A binder for this site on the HTH merR-type domain-containing protein had to cover an oily surface bordered by polar groups. The target's helices presented W57, Y58, I61 and M101, with H53, R60 and R92 around them, while an adjoining loop offered backbone groups for hydrogen bonding. The chemical problem was to bury the nonpolar parts without stranding the polar ones.

The target's sequence: MTVLETTEPLTDTTTDPATADGCAGPRRPDRRPDGQDHYTISEVVVFTGLTAHTLRWYERIGLMPHIDRSHTGQRRYRNRDLDWLDLVGKLRLTGMPVADMVRYAELVREGDHTYGERFELLESTRRAVLDRIGELQDTLAVLDRKISFYAEADQDAGLVRDVRQMERVR

The starting design, a 77-residue minibinder: MPEIKLKDLLKGSITLEQFEEYARLVAEALGYDEVSLPVGKEDGKPYVIVEAVKNGVTTEMKLTPEEFKKWIKENLQ

Structure prediction before any mutation:
Amino acid sequence: MTVLETTEPLTDTTTDPATADGCAGPRRPDRRPDGQDHYTISEVVVFTGLTAHTLRWYERIGLMPHIDRSHTGQRRYRNRDLDWLDLVGKLRLTGMPVADMVRYAELVREGDHTYGERFELLESTRRAVLDRIGELQDTLAVLDRKISFYAEADQDAGLVRDVRQMERVR
Amino acid sequence: MPEIKLKDLLKGSITLEQFEEYARLVAEALGYDEVSLPVGKEDGKPYVIVEAVKNGVTTEMKLTPEEFKKWIKENLQ
Repeated sequence: MTVLETTEPLTDTTTDPATADGCAGPRRPDRRPDGQDHYTISEVVVFTGLTAHTLRWYERIGLMPHIDRSHTGQRRYRNRDLDWLDLVGKLRLTGMPVADMVRYAELVREGDHTYGERFELLESTRRAVLDRIGELQDTLAVLDRKISFYAEADQDAGLVRDVRQMERVR
Repeated sequence: MPEIKLKDLLKGSITLEQFEEYARLVAEALGYDEVSLPVGKEDGKPYVIVEAVKNGVTTEMKLTPEEFKKWIKENLQ
């Protein structure tokens, strides 16, 4: 997991726990402690914002490594599954092809001997993300030049209007 | 369009959101409650697994791309 997903995101939040909104003020529901973490699919809907239909669908297409079942066959999600779903949400934002996401889940199911392949897959995704960031930064530079041009043109037009207004008053 | 999404579905080059939308559209067009459509390859040949649910009954089939297209056409509502 990246350090950026820890308890202190890089967002510039100056609000501290002293202004708490409820029990320690979490922006999302508190997780149960490891070892006591059993969630129903309905609880996972609350944690993730995904529908129960979508969660079942993710499992059917092979996007989930493994979901425990109770003695009665009910899905029993764990903190690791919530972590996995959070990762899926972030990978979705990267535009990672679904084939790569499913392959990644497959590698996780196969066990620890696949760590090298997981590394290579995520490193490839990282490079693609960096390339897109570079493209967006290039586009932002274009926007900045346009914004500056229009800001200067508007100031110049305003100055011309002010001079004309003074001439009409004379 | 389903035509464009099928070749991209088989490659797995689409996003998860596009895959979800494709599966939803197939389910709607054929009158199923849910359709999942996992894809894979065996010996370099692509396949689609149809997992379709209607009224709590699950149908599961492993289809070639040609069989999948035929299945879609034959079951349009």

All structures and binding effects described here were inferred by computation rather than observed. At the start, the binder's second helix lay against target W57, its first two strands met H53, R60 and I61, and its G12 and I14 paired with the target's backbone around V98. This was the first baseline, and each step edited the best design available at the time.

## Step 1: F19Y

Binder F19, on the second helix, rested against target W57, I61 and V98. Once F19Y was introduced, the design was predicted to bind neither more tightly nor more weakly, and the baseline stayed. Tyrosine kept the same partners, so the shared ring probably did the work. Elsewhere, binder P38 reached W57, while A23 left it and E34 lost its salt bridge to target R56.

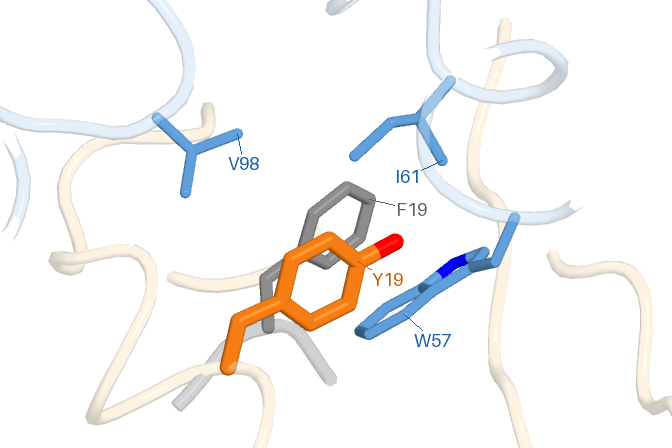
F19Y beside target W57, I61 and V98, with the old side chain in gray, the new one in orange and target residues in blue. Only one of the repeated predictions is pictured each time, with dashes for its possible hydrogen bonds; the description keeps to bonds found in a majority of the models.

## Step 2: G12F

Binder G12, in a loop, made backbone hydrogen bonds to target V98 and A99. G12F yielded a design predicted to grip less firmly than the baseline. It could not be placed reliably on the target. Glycine permits close approach and unusual backbone angles, and phenylalanine may have denied the loop either.

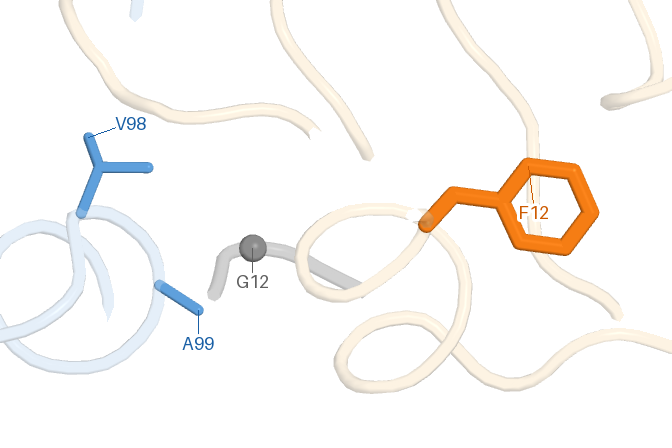
G12F, overlaid on the earlier pose, near target V98 and A99.

## Step 3: E51R

Binder E51, on the second strand, formed a salt bridge with target R60. For E51R, expected binding was weaker than the baseline's. No trustworthy complex emerged, plausibly because the edit turned an attraction into repulsion between arginines.

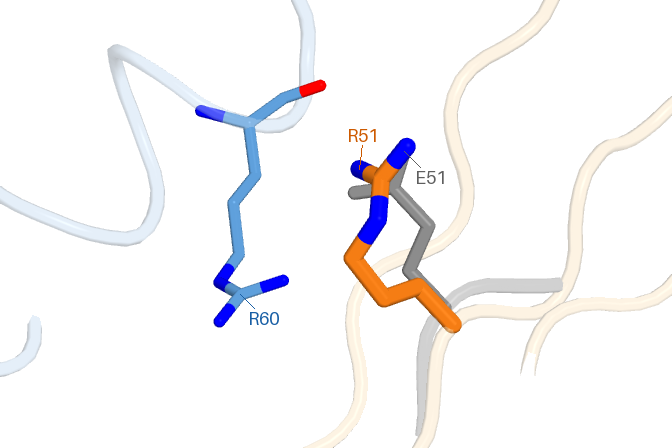
E51R, overlaid on the earlier pose, near target R60.

## Step 4: L16V

Binder L16, on the second helix, nestled among target W57, Y58, L63, R92 and M101. With L16V, the design became a weaker binder in the prediction. Its placement was uncertain, but valine is shorter and less comfortable in a helix, and probably left this pocket underfilled.

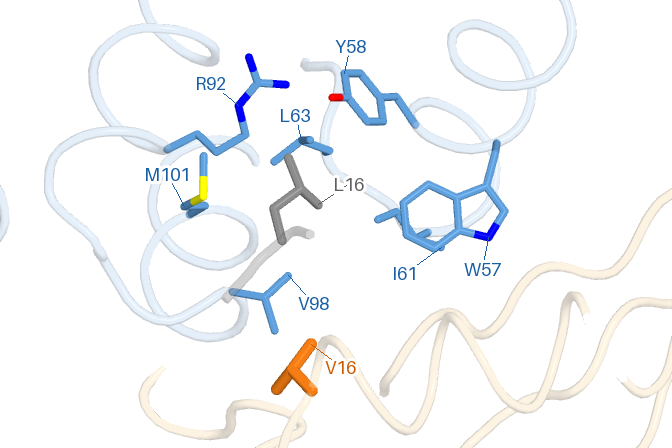
L16V, overlaid on the earlier pose, among target W57, Y58, L63, R92 and M101.

## Step 5: E20N

Binder E20, a helical turn further along, lay against target W57 and hydrogen-bonded to Y58. E20N gave a looser predicted grip than the baseline's. There was no dependable model of the complex. Asparagine is shorter and neutral, so lost reach or lost charge could have been responsible.

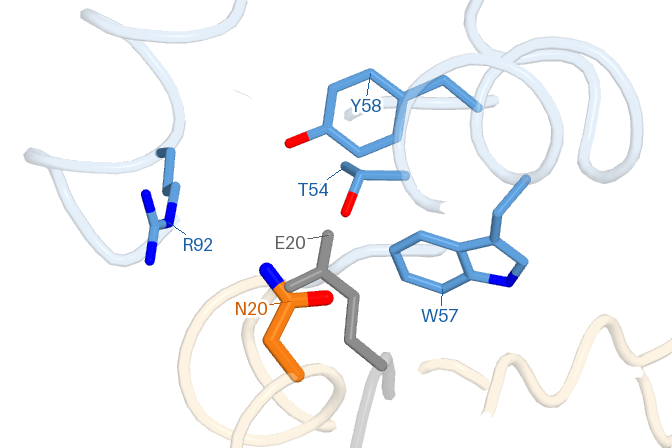
E20N beside target T54, W57, Y58 and R92.

## Step 6: T15W

Binder T15, in the loop before the second helix, only grazed target G95, M96 and V98. We would have expected T15W to bind more weakly than the baseline. The variant found no convincing position. An indole may have crowded the backbone pairing nearby, or the helix may have missed a threonine cap.

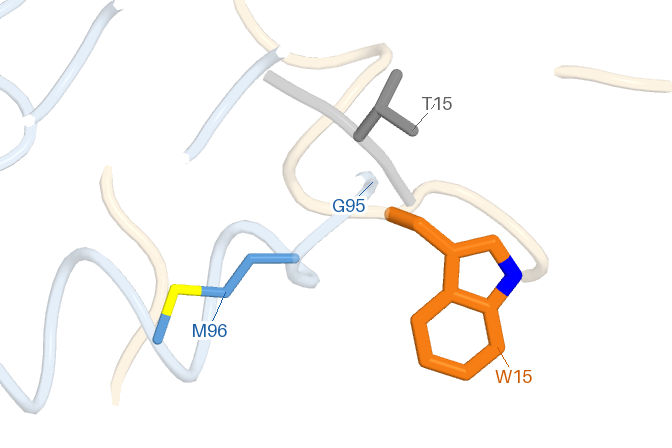
T15W, overlaid on the earlier pose, near target G95 and M96.

## Step 7: S36L

Binder S36, on the first strand, touched target R60. Once S36L was in place, predicted binding was essentially unchanged, and the edit was not kept. Leucine lay against target H53 and W57 instead, while binder A23 lost touch with W57. There was evidently room for a larger side chain, though this one brought no net benefit.

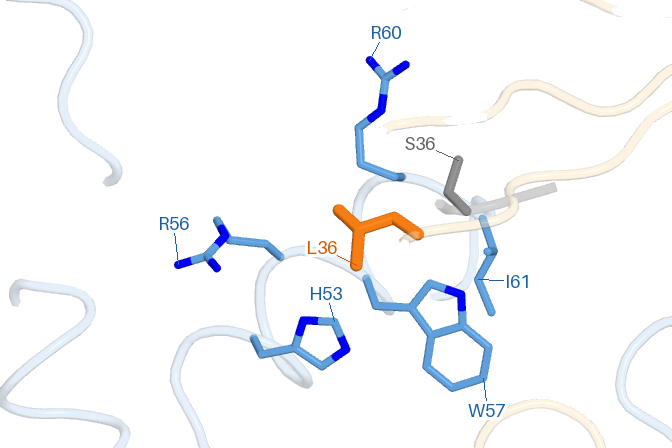
S36L near target H53, W57 and R60.

## Step 8: E20D

E20D shortened the binder glutamate that met target W57 and Y58. It yielded a design predicted to hold the target less firmly than the baseline. No reliable pose was found. Since aspartate retained the charge, the result suggested that side-chain length mattered.

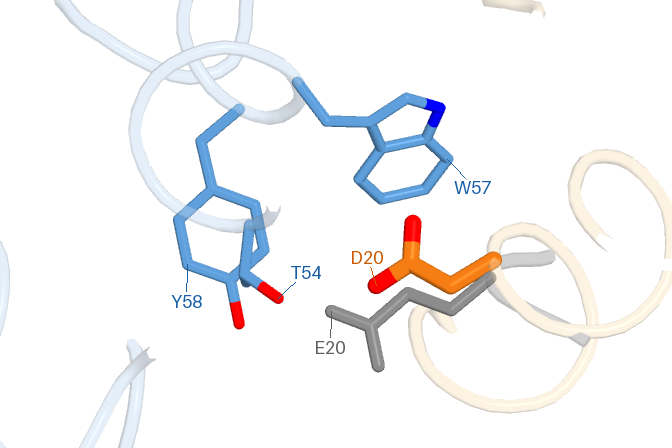
E20D, overlaid on the earlier pose, near target T54, W57 and Y58.

## Step 9: D33K

Binder D33, on the first strand, barely brushed target H53. For D33K, expected binding fell below the baseline's. The complex could not be modelled with confidence, and so faint a contact did not explain the loss. Adding positive charge opposite an arginine-bearing surface was one possible cause.

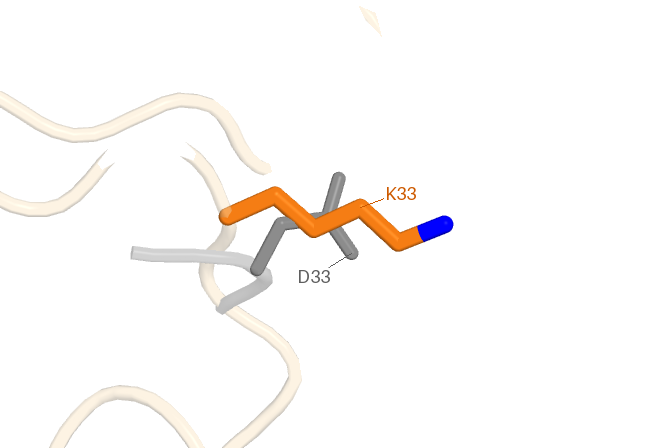
D33K, overlaid on the earlier pose, with no target residue close enough to be drawn.

## Step 10: E20V

E20V put a branched, nonpolar side chain where binder E20 had engaged target W57 and Y58. With this edit, the design became a poorer binder by prediction. Its position on the target was unresolved. Valine could not hydrogen-bond to Y58 and, like asparagine and aspartate, lacked glutamate's reach.

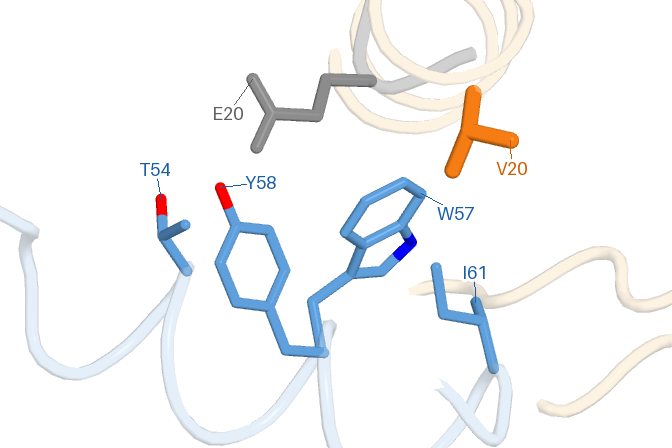
E20V, overlaid on the earlier pose, near target T54, W57, Y58 and I61.

## Step 11: A23N

Binder A23, on the second helix, sat against target W57. A23N produced a firmer predicted grip and became the new baseline. The asparagine itself hardly met W57, but binder S36 gained a hydrogen bond to target H53 and P38 settled onto W57. Binder F19 and P38 both left I61, and the E34 salt bridge to R56 disappeared. A small repositioning may have helped, although these mixed changes offered no clear explanation.

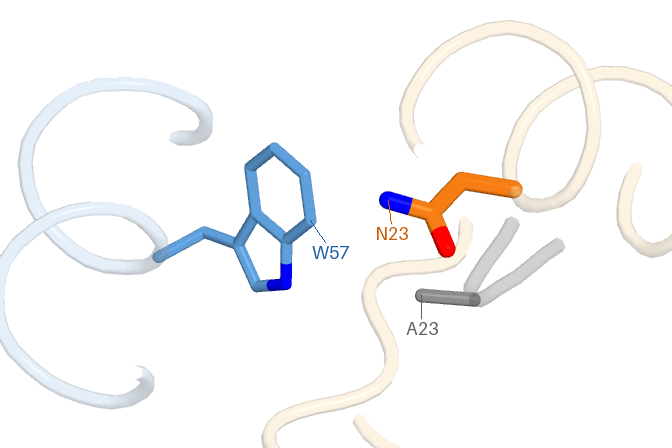
A23N beside target W57.

## Step 12: I49Y

In the A23N baseline, binder I49 on the second strand leaned on target R60. For I49Y, we would have expected weaker binding than that baseline's. Tyrosine scarcely reached R60, and although binder P38 regained I61, the S36 hydrogen bond to H53 and a salt bridge from binder E60 to target R60 were lost. The larger ring probably unsettled this polar edge.

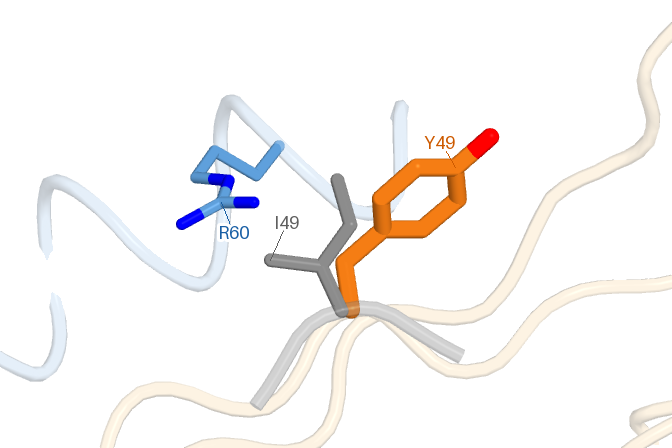
I49Y beside target R60.

## Step 13: E20D with N23 present

Binder E20 now had a salt bridge to target R92 alongside its contacts with W57 and Y58. Once E20D was introduced here, predicted binding became far weaker. Aspartate still touched W57 but bonded to neither Y58 nor R92, and binder S36 lost its hydrogen bond to H53. This supported the inference that the carboxylate needed glutamate's extra methylene to reach its partners.

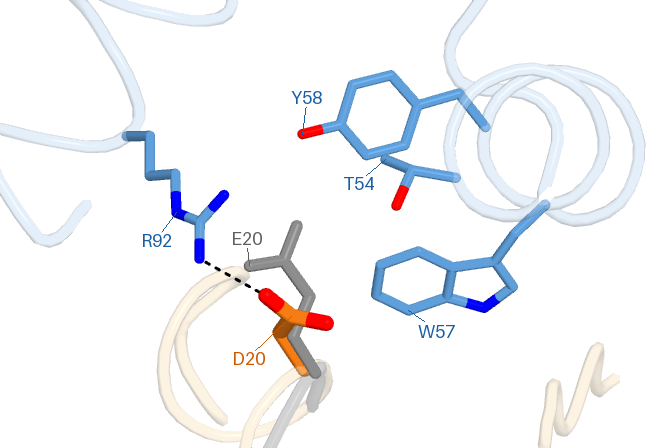
E20D beside target T54, W57, Y58 and R92.

## Step 14: P38Y

Binder P38, on the first strand, contacted target W57 and R60. P38Y yielded a design predicted to grip more firmly, and it joined A23N in the baseline. Tyrosine kept both partners and added I61, while binder S36 came away from W57 and I49 from R60. The broad ring probably covered this patch better, and removing proline may also have suited the strand.

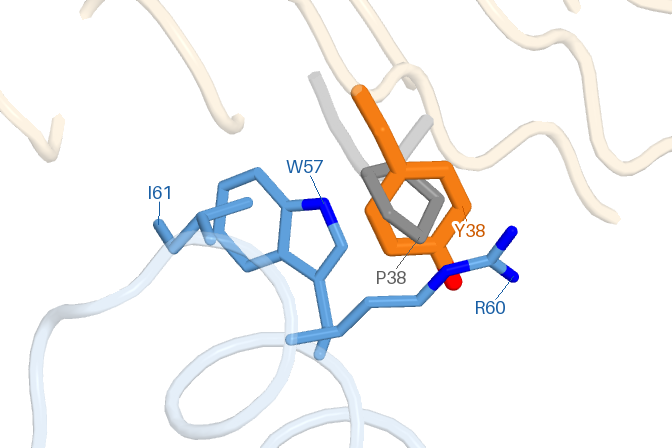
P38Y against target W57, R60 and I61.

## Step 15: S36W

Binder S36 now hydrogen-bonded to target H53. For S36W, expected binding was stronger than the baseline's, and the edit was carried forward. Tryptophan spread across target H53, T54 and W57, while binder E51 took up a hydrogen bond to H53. The flat indole may have covered more surface than leucine had, although leucine was tried before A23N and P38Y, so the comparison was imperfect.

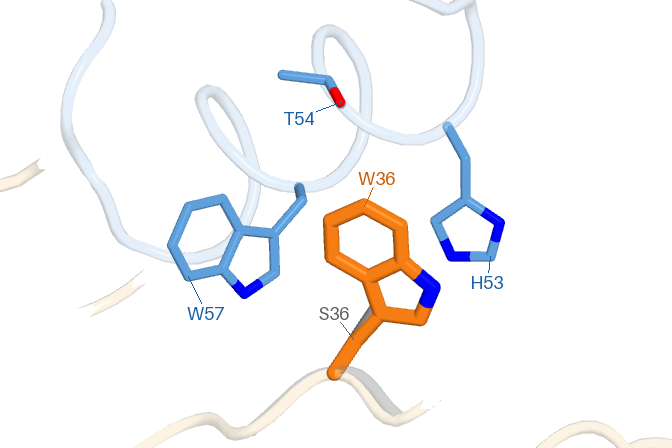
S36W against target H53, T54 and W57.

## Step 16: K41E

Binder K41, on the first strand, had no persistent contact with the target. With K41E, the design was predicted to be neither a tighter nor a weaker binder, and the baseline was retained. Glutamate found no steady partner either, which probably explained the tolerance for a charge reversal.

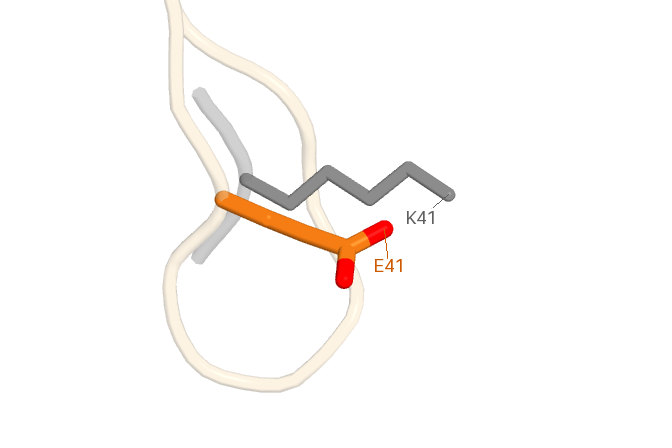
K41E, with no target residue near enough to be shown.

## What the predictions favored

The best design was A23N+S36W+P38Y, with a confidently modelled interface and far stronger predicted binding than the start.

Its sequence: MPEIKLKDLLKGSITLEQFEEYNRLVAEALGYDEVWLYVGKEDGKPYVIVEAVKNGVTTEMKLTPEEFKKWIKENLQ

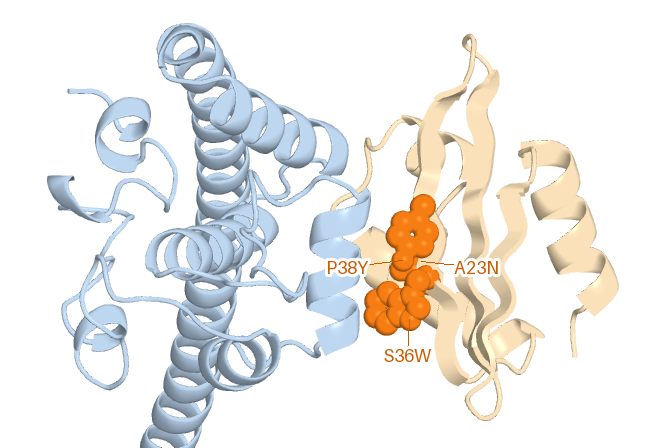
The final complex, with the target in pale blue, the binder in pale orange and side chains that differ from the start as orange spheres.

The predictions favored surrounding target W57 from both helix and strand. On the binder's helix, that meant leucine at 16 to fill the pocket, an aromatic ring at 19 and glutamate at 20 to reach target Y58 and R92. Asparagine was preferred to alanine at 23, for unclear reasons. On the strand, tryptophan at 36 and tyrosine at 38 covered the target from H53 to I61, while the backbone of binder L37 hydrogen-bonded to W57.

Around this core, the models favored a compact loop, with binder G12 and I14 pairing with the target's backbone, and acidic side chains at the rim, where binder E51 met target H53 and binder E60 met target R60. They disfavored shortening the binder's side chains at 16 or 20, placing bulky rings at 12, 15 or 49, and reversing the charge at 33 or 51.